The starting design was a 63-residue minibinder directed at a nitrite/sulphite reductase 4Fe-4S domain-containing protein from Thermodesulfobacteriota. All structures and binding effects described here were computed, and none was measured.

Target sequence: MCPGGIGELVLDGPLPYKVKVGISGCRICCCESLMRDIGLIAEKNGWRLSFGGNAASKPKVGELVADRLSDDEAVELIRKTLNYYLKTAKYNTRSARFMERFGIDELRKNVLE

Starting binder sequence: QPRTLEEAFAISRRIHRMVAGNNPSFSYEIFREFARVRAPNERGFLITLDLGKIQEALRRRLQ

The binder's first helix laid Ile11, Ile15 and Met18 on a largely hydrophobic patch that included the target's Leu40, Trp47, Val75 and Ile78. Its second strand and the flanking residues ran alongside a target strand, with binder residues 45, 47, 49 and 51 making backbone hydrogen bonds to the target's Gly25, Ile23, Val21 and Val19, respectively. Binder Arg3, Arg14 and Arg38 added salt bridges.

Each trial altered the best design so far, called the reference, and was compared with it. Substituted residues always belong to the binder.

## Trial 1: Positions 47 and 49

Ile47 to Trp and Leu49 to Gly made predicted affinity much lower. Both second-strand positions lost their backbone hydrogen bonds, binder Phe45 left the target's Ser24 and Gly25, and the pose shifted. A bulky ring and a flexible glycine may each have unsettled the strand pairing. The starting design remained the reference.

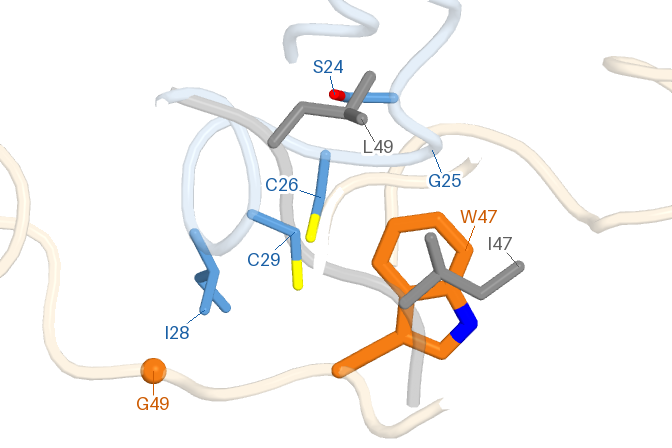
Ile47 to Trp and Leu49 to Gly near target Ser24, Gly25 and Cys26, with the old binder laid onto the new pose (old side chains gray, new ones orange, target residues blue). These views use one predicted model apiece and draw its polar contacts as dashes; the text goes by what most predictions agree on, which may be fewer bonds.

## Trial 2: Positions 11 and 49

Ile11 to Leu with Leu49 to Met left predicted affinity essentially unchanged, and neither was kept. In the first helix, Leu11 still met the target's Trp47 and Asp71, though no longer Leu40 or Val75. Met49 preserved the backbone bond to target Val21 without the side-chain packing. Binder Ala8 gained contact with target Trp47, perhaps offsetting these losses.

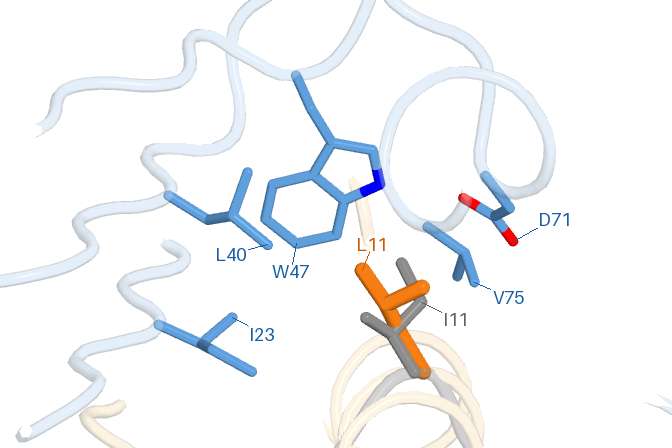
Ile11 to Leu among target Ile23, Leu40, Trp47, Asp71 and Val75.

## Trial 3: Positions 11 and 22

Predicted affinity was far lower with Ile11 to Arg and Asn22 to Gly, and the pair was discarded. No reliable pose emerged, so the new contacts were unknown. Asn22, in a loop, had only brushed the target, whereas Ile11 had sat in the hydrophobic patch. Burying a charge there was the likelier problem.

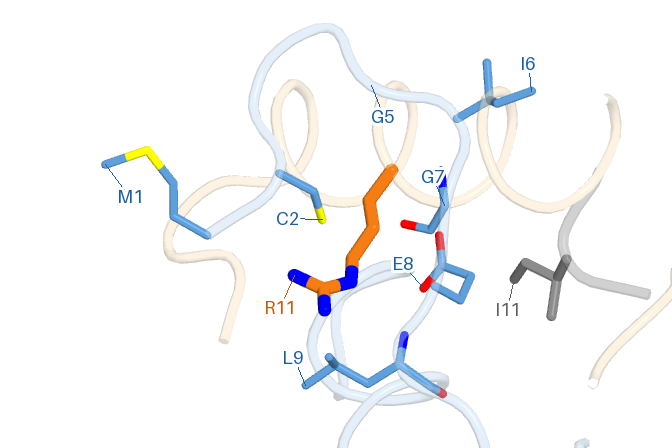
Ile11 to Arg, laid onto the earlier pose, with target residues Gly5 to Leu9 among those drawn.

## Trial 4: Positions 19 and 51

Val19 to Tyr and Leu51 to Thr were rejected, with much lower predicted affinity. The first-helix tyrosine reached the target's Leu11, Leu15 and Leu82, where valine had hardly made contact. In the third helix, Thr51 hydrogen-bonded to target Val19 but lost leucine's packing against target Leu15 and Val21. The added aromatic contacts may have been poor compensation for that hydrophobic fit.

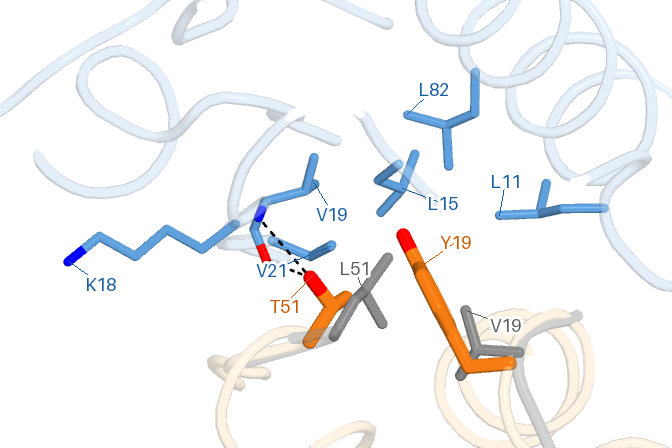
Leu51 to Thr and Val19 to Tyr beside target Leu11, Leu15, Val19, Val21 and Leu82.

## Trial 5: Positions 7 and 44

Glu7 to Gln and Gly44 to Asp gave higher predicted affinity and a new reference. Glu7, in the first helix, had lacked a stable contact, but Gln7 hydrogen-bonded to target Asp71, while binder Arg3 lost its salt bridge to that residue. Loop position 44 only grazed the target's Cys26 and Cys29 in either form. Placing a neutral hydrogen-bond donor beside an acid plausibly helped, although it was not tested alone.

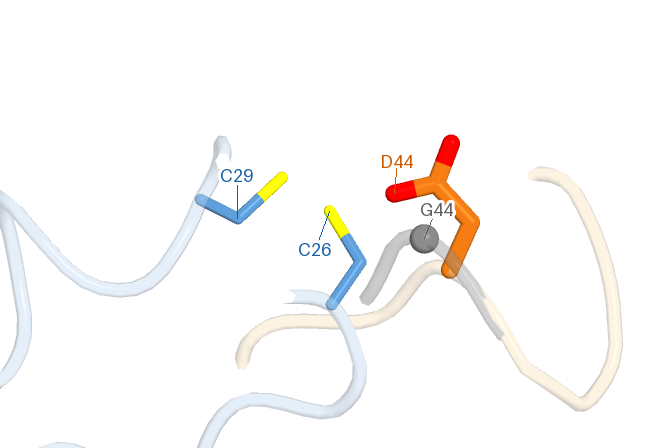
Gly44 to Asp near target Cys26 and Cys29.

## Trial 6: Positions 1, 7, 19 and 47

Together, Gln1 to Glu, Gln7 to Asp, Val19 to Trp and Ile47 to Val lowered predicted affinity, and none was retained. Asp7 replaced the hydrogen bond to target Asp71 with a close, presumably repulsive, like charge. Binder Arg3 regained its salt bridge, but Arg14 lost one to target Glu8. Trp19 took up contact with target Leu11 as binder Met18 lost its packing there. Glu1 stayed peripheral, and Val47 kept its backbone bond.

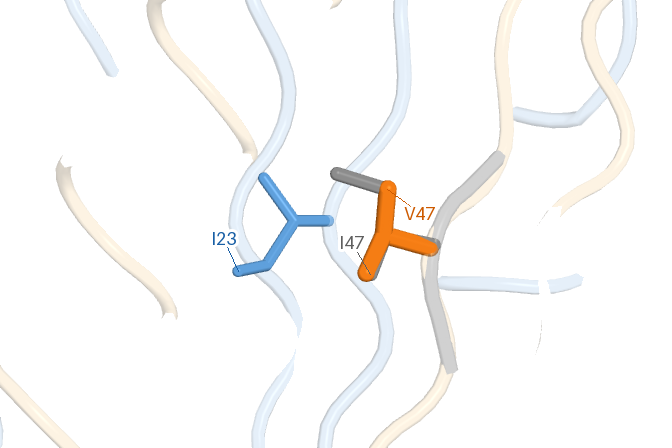
Ile47 to Val next to target Ile23.

## Trial 7: Positions 3, 46, 48 and 58

Predicted affinity was higher after Arg3 to Pro, Leu46 to Tyr, Thr48 to Ser and Leu58 to Val, and all four entered the reference. Pro3 added target Gly46 to its contacts with Ala42 and Trp47, while binder Pro2 and Ala8 also gained packing. Proline may have stiffened the N-terminal loop.

On the second strand, Leu46 had rested on target Glu32. The tyrosine ring also covered Gly22, Cys29 and Ser33, and the residue hydrogen-bonded to target Arg36, which position 48 ceased to pack against. Position 58 had no lasting target contact. The gain could not be assigned to one substitution.

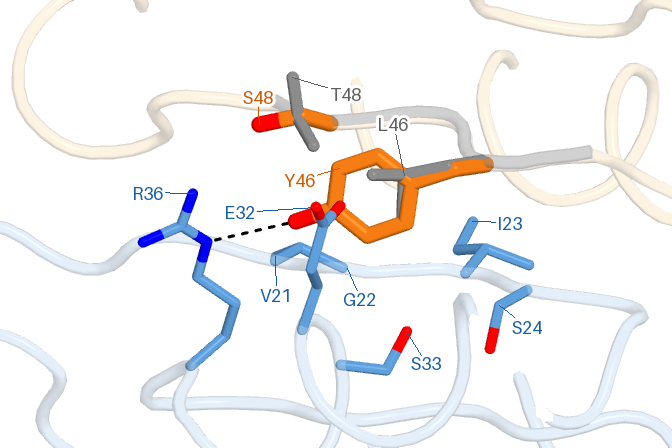
Leu46 to Tyr and Thr48 to Ser facing target Val21 to Ser24, Glu32, Ser33 and Arg36.

## Trial 8: Positions 2, 22, 47 and 51

Pro2 to Leu, Asn22 to Ser, Ile47 to Tyr and Leu51 to Asn gave sharply lower predicted affinity and were dropped. The binder took a different pose, with Leu2 on the target's Ala42 and Glu43 and Ser22 bonded to the backbone of target Leu11. Tyr47 and Asn51 both lost their hold on the target strand. As in trials 1 and 4, an aromatic at 47 or a polar residue at 51 may have been a poor fit.

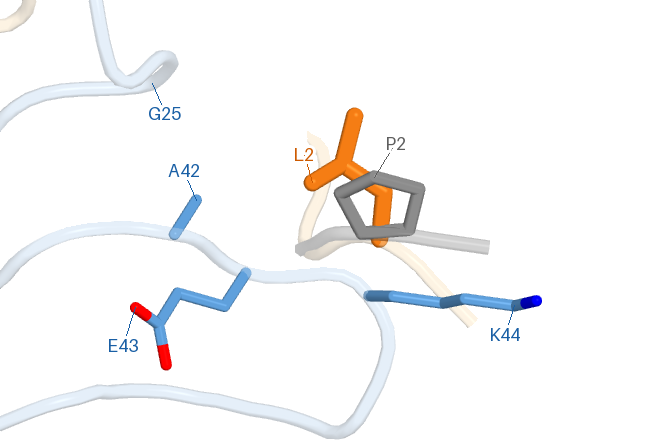
Pro2 to Leu near target Ala42, Glu43 and Lys44.

## Trial 9: Positions 34, 46, 47 and 58

Phe34 to Ala, Tyr46 to Leu, Ile47 to Val and Val58 to Ile produced similar predicted affinity, so the reference stood. Leu46 gave up target Ser33 and the hydrogen bond to Arg36, but binder Ser48 now bonded to that arginine, possibly compensating. Val47 maintained the strand pairing, and positions 34 and 58 stayed off the interface. Tyrosine at 46 therefore seemed dispensable in this setting.

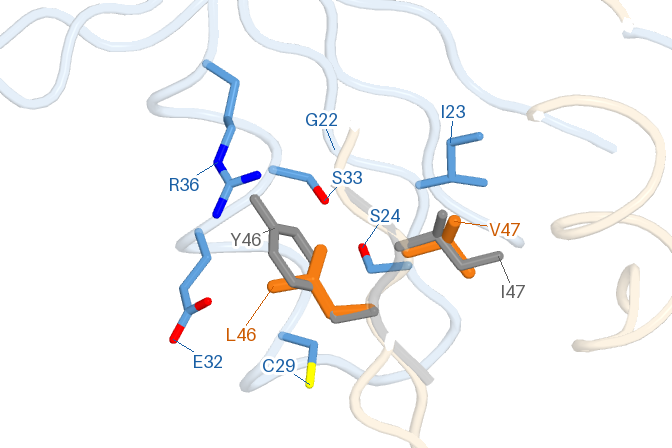
Tyr46 to Leu and Ile47 to Val beside target Gly22, Ile23, Glu32, Ser33 and Arg36.

## Trial 10: Positions 45 and 49

With Phe45 to Pro and Leu49 to Gln, predicted affinity was much lower, and both were set aside. Phe45 had covered the target's Ile23, Ser24, Gly25 and Trp47 and made a backbone bond to Gly25. Proline, which lacks both the aromatic ring and a backbone NH, held none of these contacts. Gln49 lost the bond to target Val21 as the pose shifted, suggesting that the strand pairing had loosened.

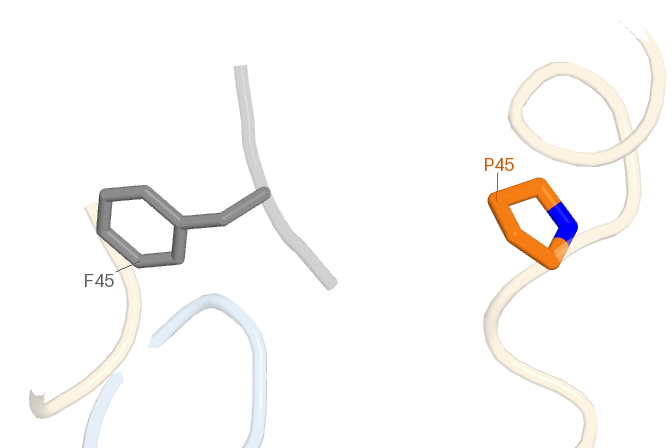
Phe45 to Pro, with the old binder laid onto the new pose and no target residue close enough to draw.

## Trial 11: Positions 12, 43, 48 and 49

Ser12 to Val, Arg43 to Tyr, Ser48 to Ala and Leu49 to Ser left predicted affinity far lower, and the reference was retained. In a changed pose, Val12 packed against target Ile23, but the other three had no persistent contact. Of the original residues, only Leu49 had been firmly engaged, through its backbone bond to target Val21. Its hydrophobic side chain may have helped hold the strand in place.

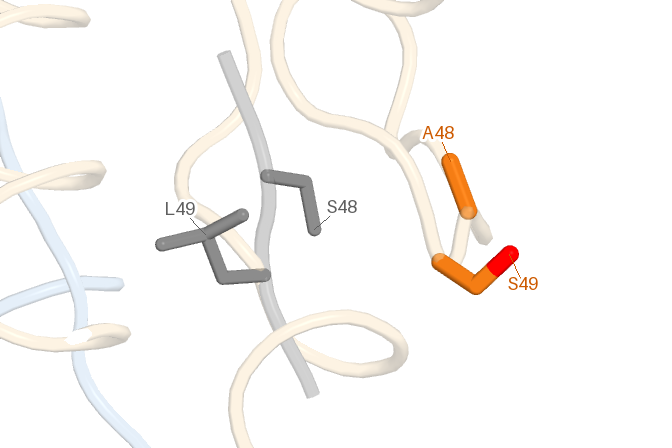
Leu49 to Ser and Ser48 to Ala, with the old binder laid onto the new pose and no target residue within drawing range.

## Trial 12: Positions 1, 2, 43 and 46

Much lower predicted affinity followed Gln1 to Arg, Pro2 to His, Arg43 to Lys and Tyr46 to Asp, so none was adopted. The binder docked differently, with His2 against the target's Ala42 and Glu43, Arg1 only skimming the surface and Lys43 disengaged. Asp46 lost all of tyrosine's contacts. A short acidic side chain probably suited this site poorly, since it offered little packing surface and would have faced target Glu32.

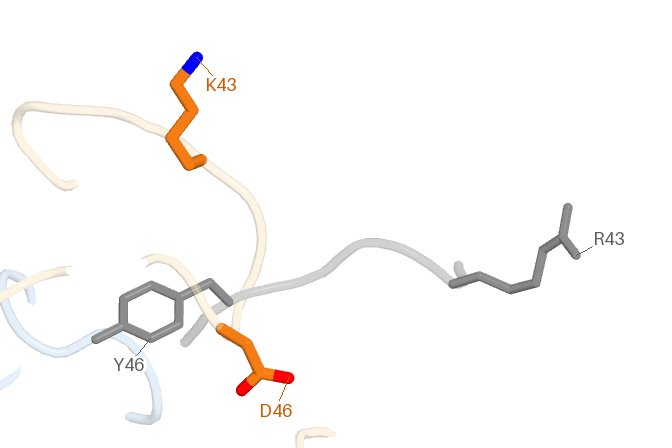
Tyr46 to Asp and Arg43 to Lys, with the old binder laid onto the new pose and no target residue near enough to show.

## Trial 13: Positions 48 and 50

Ser48 to Phe and Asp50 to Ile were also discarded, as predicted affinity was markedly lower. Ser48 had lightly touched target Val21, and Asp50 had lain against target Lys20. Neither replacement engaged the target in the altered pose. These strand positions may prefer small or polar residues, with the acid complementing the lysine.

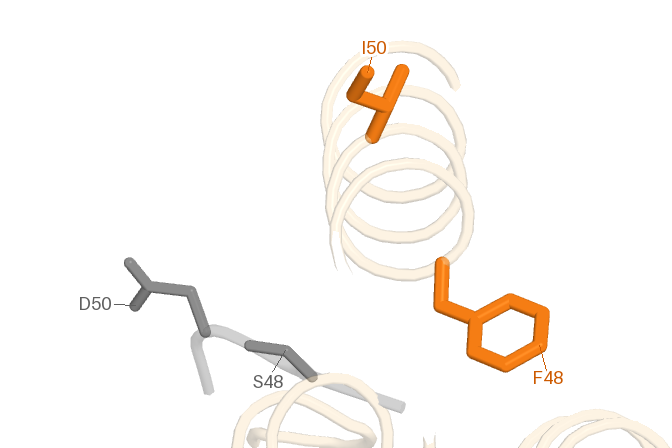
Asp50 to Ile and Ser48 to Phe, with the old binder laid onto the new pose and no target residue close enough to appear.

## Trial 14: Positions 15 and 43

For Ile15 to Ser with Arg43 to Glu, predicted affinity was far lower, and the reference did not change. The pose was too uncertain to assign contacts. Ile15 had bridged the target's Val21 and Ile78, a hydrophobic space that serine would fill poorly. Arg43 had been at the fringe, although its charge reversal could have contributed.

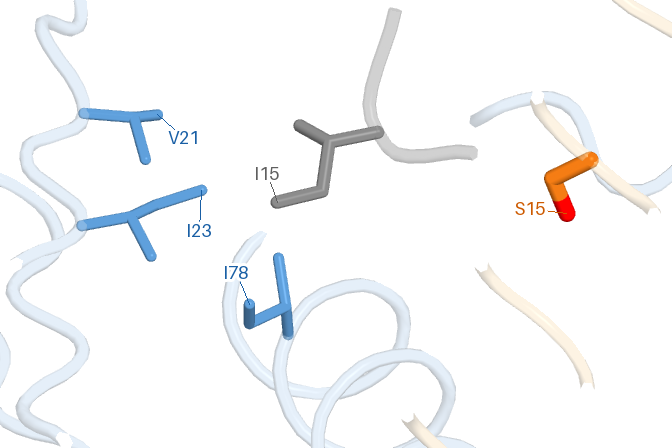
Ile15 to Ser, laid onto the earlier pose beside target Val21, Ile23 and Ile78.

## Trial 15: Positions 7 and 46

Reverting Gln7 to Glu and Tyr46 to Leu gave much lower predicted affinity and no dependable pose, so both were rejected. Leu46 had been tolerated in trial 9, which cast suspicion on the acid near target Asp71. Yet the starting design had docked with both residues. Its Arg3, since replaced by proline, may have buffered the neighboring negative charges.

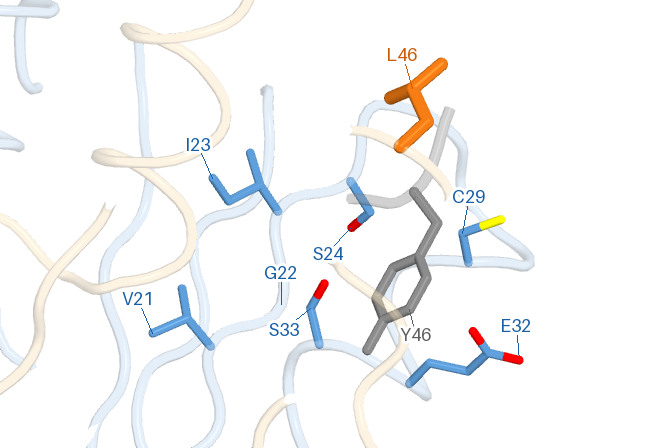
Tyr46 to Leu, laid onto the earlier pose near target Gly22, Cys29, Glu32 and Ser33.

## Trial 16: Positions 2, 7, 21 and 45

Predicted affinity was considerably lower with Pro2 to Glu, Gln7 to Ala, Gly21 to Phe and Phe45 to Leu, and they were not carried forward. Glu2 made a backbone bond to target Lys44, while Phe21, like glycine, barely reached target Val10. Ala7 could not hydrogen-bond to target Asp71. Leu45 kept its backbone bond to target Gly25 but lost the broad aromatic packing. These two losses offered the most likely explanation.

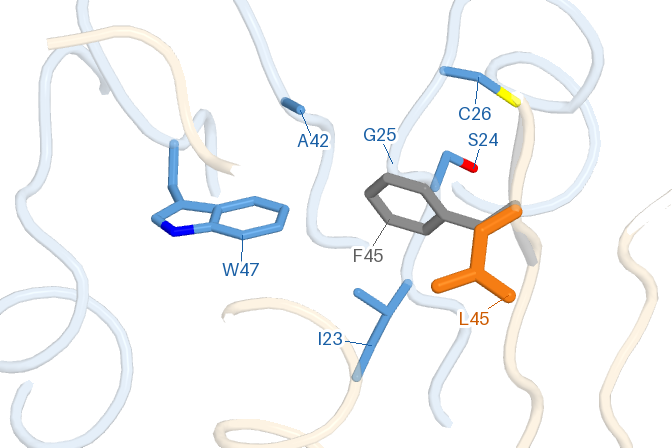
Phe45 to Leu near target Ile23, Ser24, Gly25 and Trp47.

## Trial 17: Positions 4 and 54

Thr4 to Ser and Ile54 to Val yielded higher predicted affinity, and the variant became the reference. Neither position, in the N-terminal loop and third helix respectively, steadily contacted the target before or after. Binder Leu49 regained its packing on target Val21, perhaps through a small internal adjustment, but the contacts did not otherwise explain the gain.

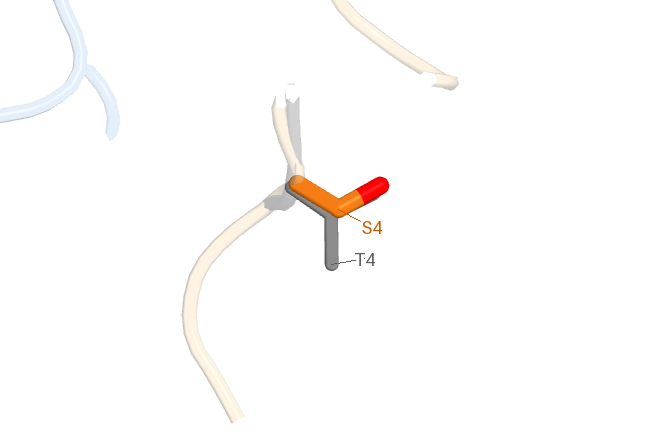
Thr4 to Ser, with no target residue close enough to be drawn.

## The final design

The best design combined the substitutions from trials 5, 7 and 17. Its modelled interface was confident, and its predicted affinity was much higher than that of the starting design.

Final binder sequence: QPPSLEQAFAISRRIHRMVAGNNPSFSYEIFREFARVRAPNERDFYISLDLGKVQEAVRRRLQ

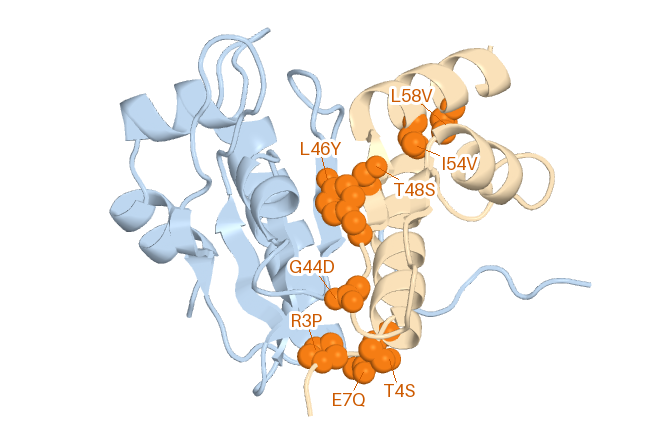
The whole final complex, with the target pale blue, the binder pale orange and side chains that differ from the start shown as orange spheres.

The predictions favored a binder that paired with the target's Val19 to Gly25 segment while covering the adjacent hydrophobic patch. Because substitutions came in groups, the preferences at single positions remained inferences. The strand and its flanks were best served by Phe at binder position 45, Tyr or Leu at 46, Ile or Val at 47, Leu or Met at 49 and Leu at 51, with Ser or Thr at 48 and Asp at 50. The first helix needed hydrophobic side chains at 11 and 15, supported by Met18, and did best with neutral Gln7 facing target Asp71. Pro3 packed against target Trp47, while binder Arg14 and Arg38 paired with target Asp72 and Glu32.

The predictions argued against acids at binder positions 7 and 46, charged or small polar residues at 11, 15, 49 and 51, large aromatics at 19, 47 and 48, and proline at 45 or glycine at 49, where the backbone had to pair with the target.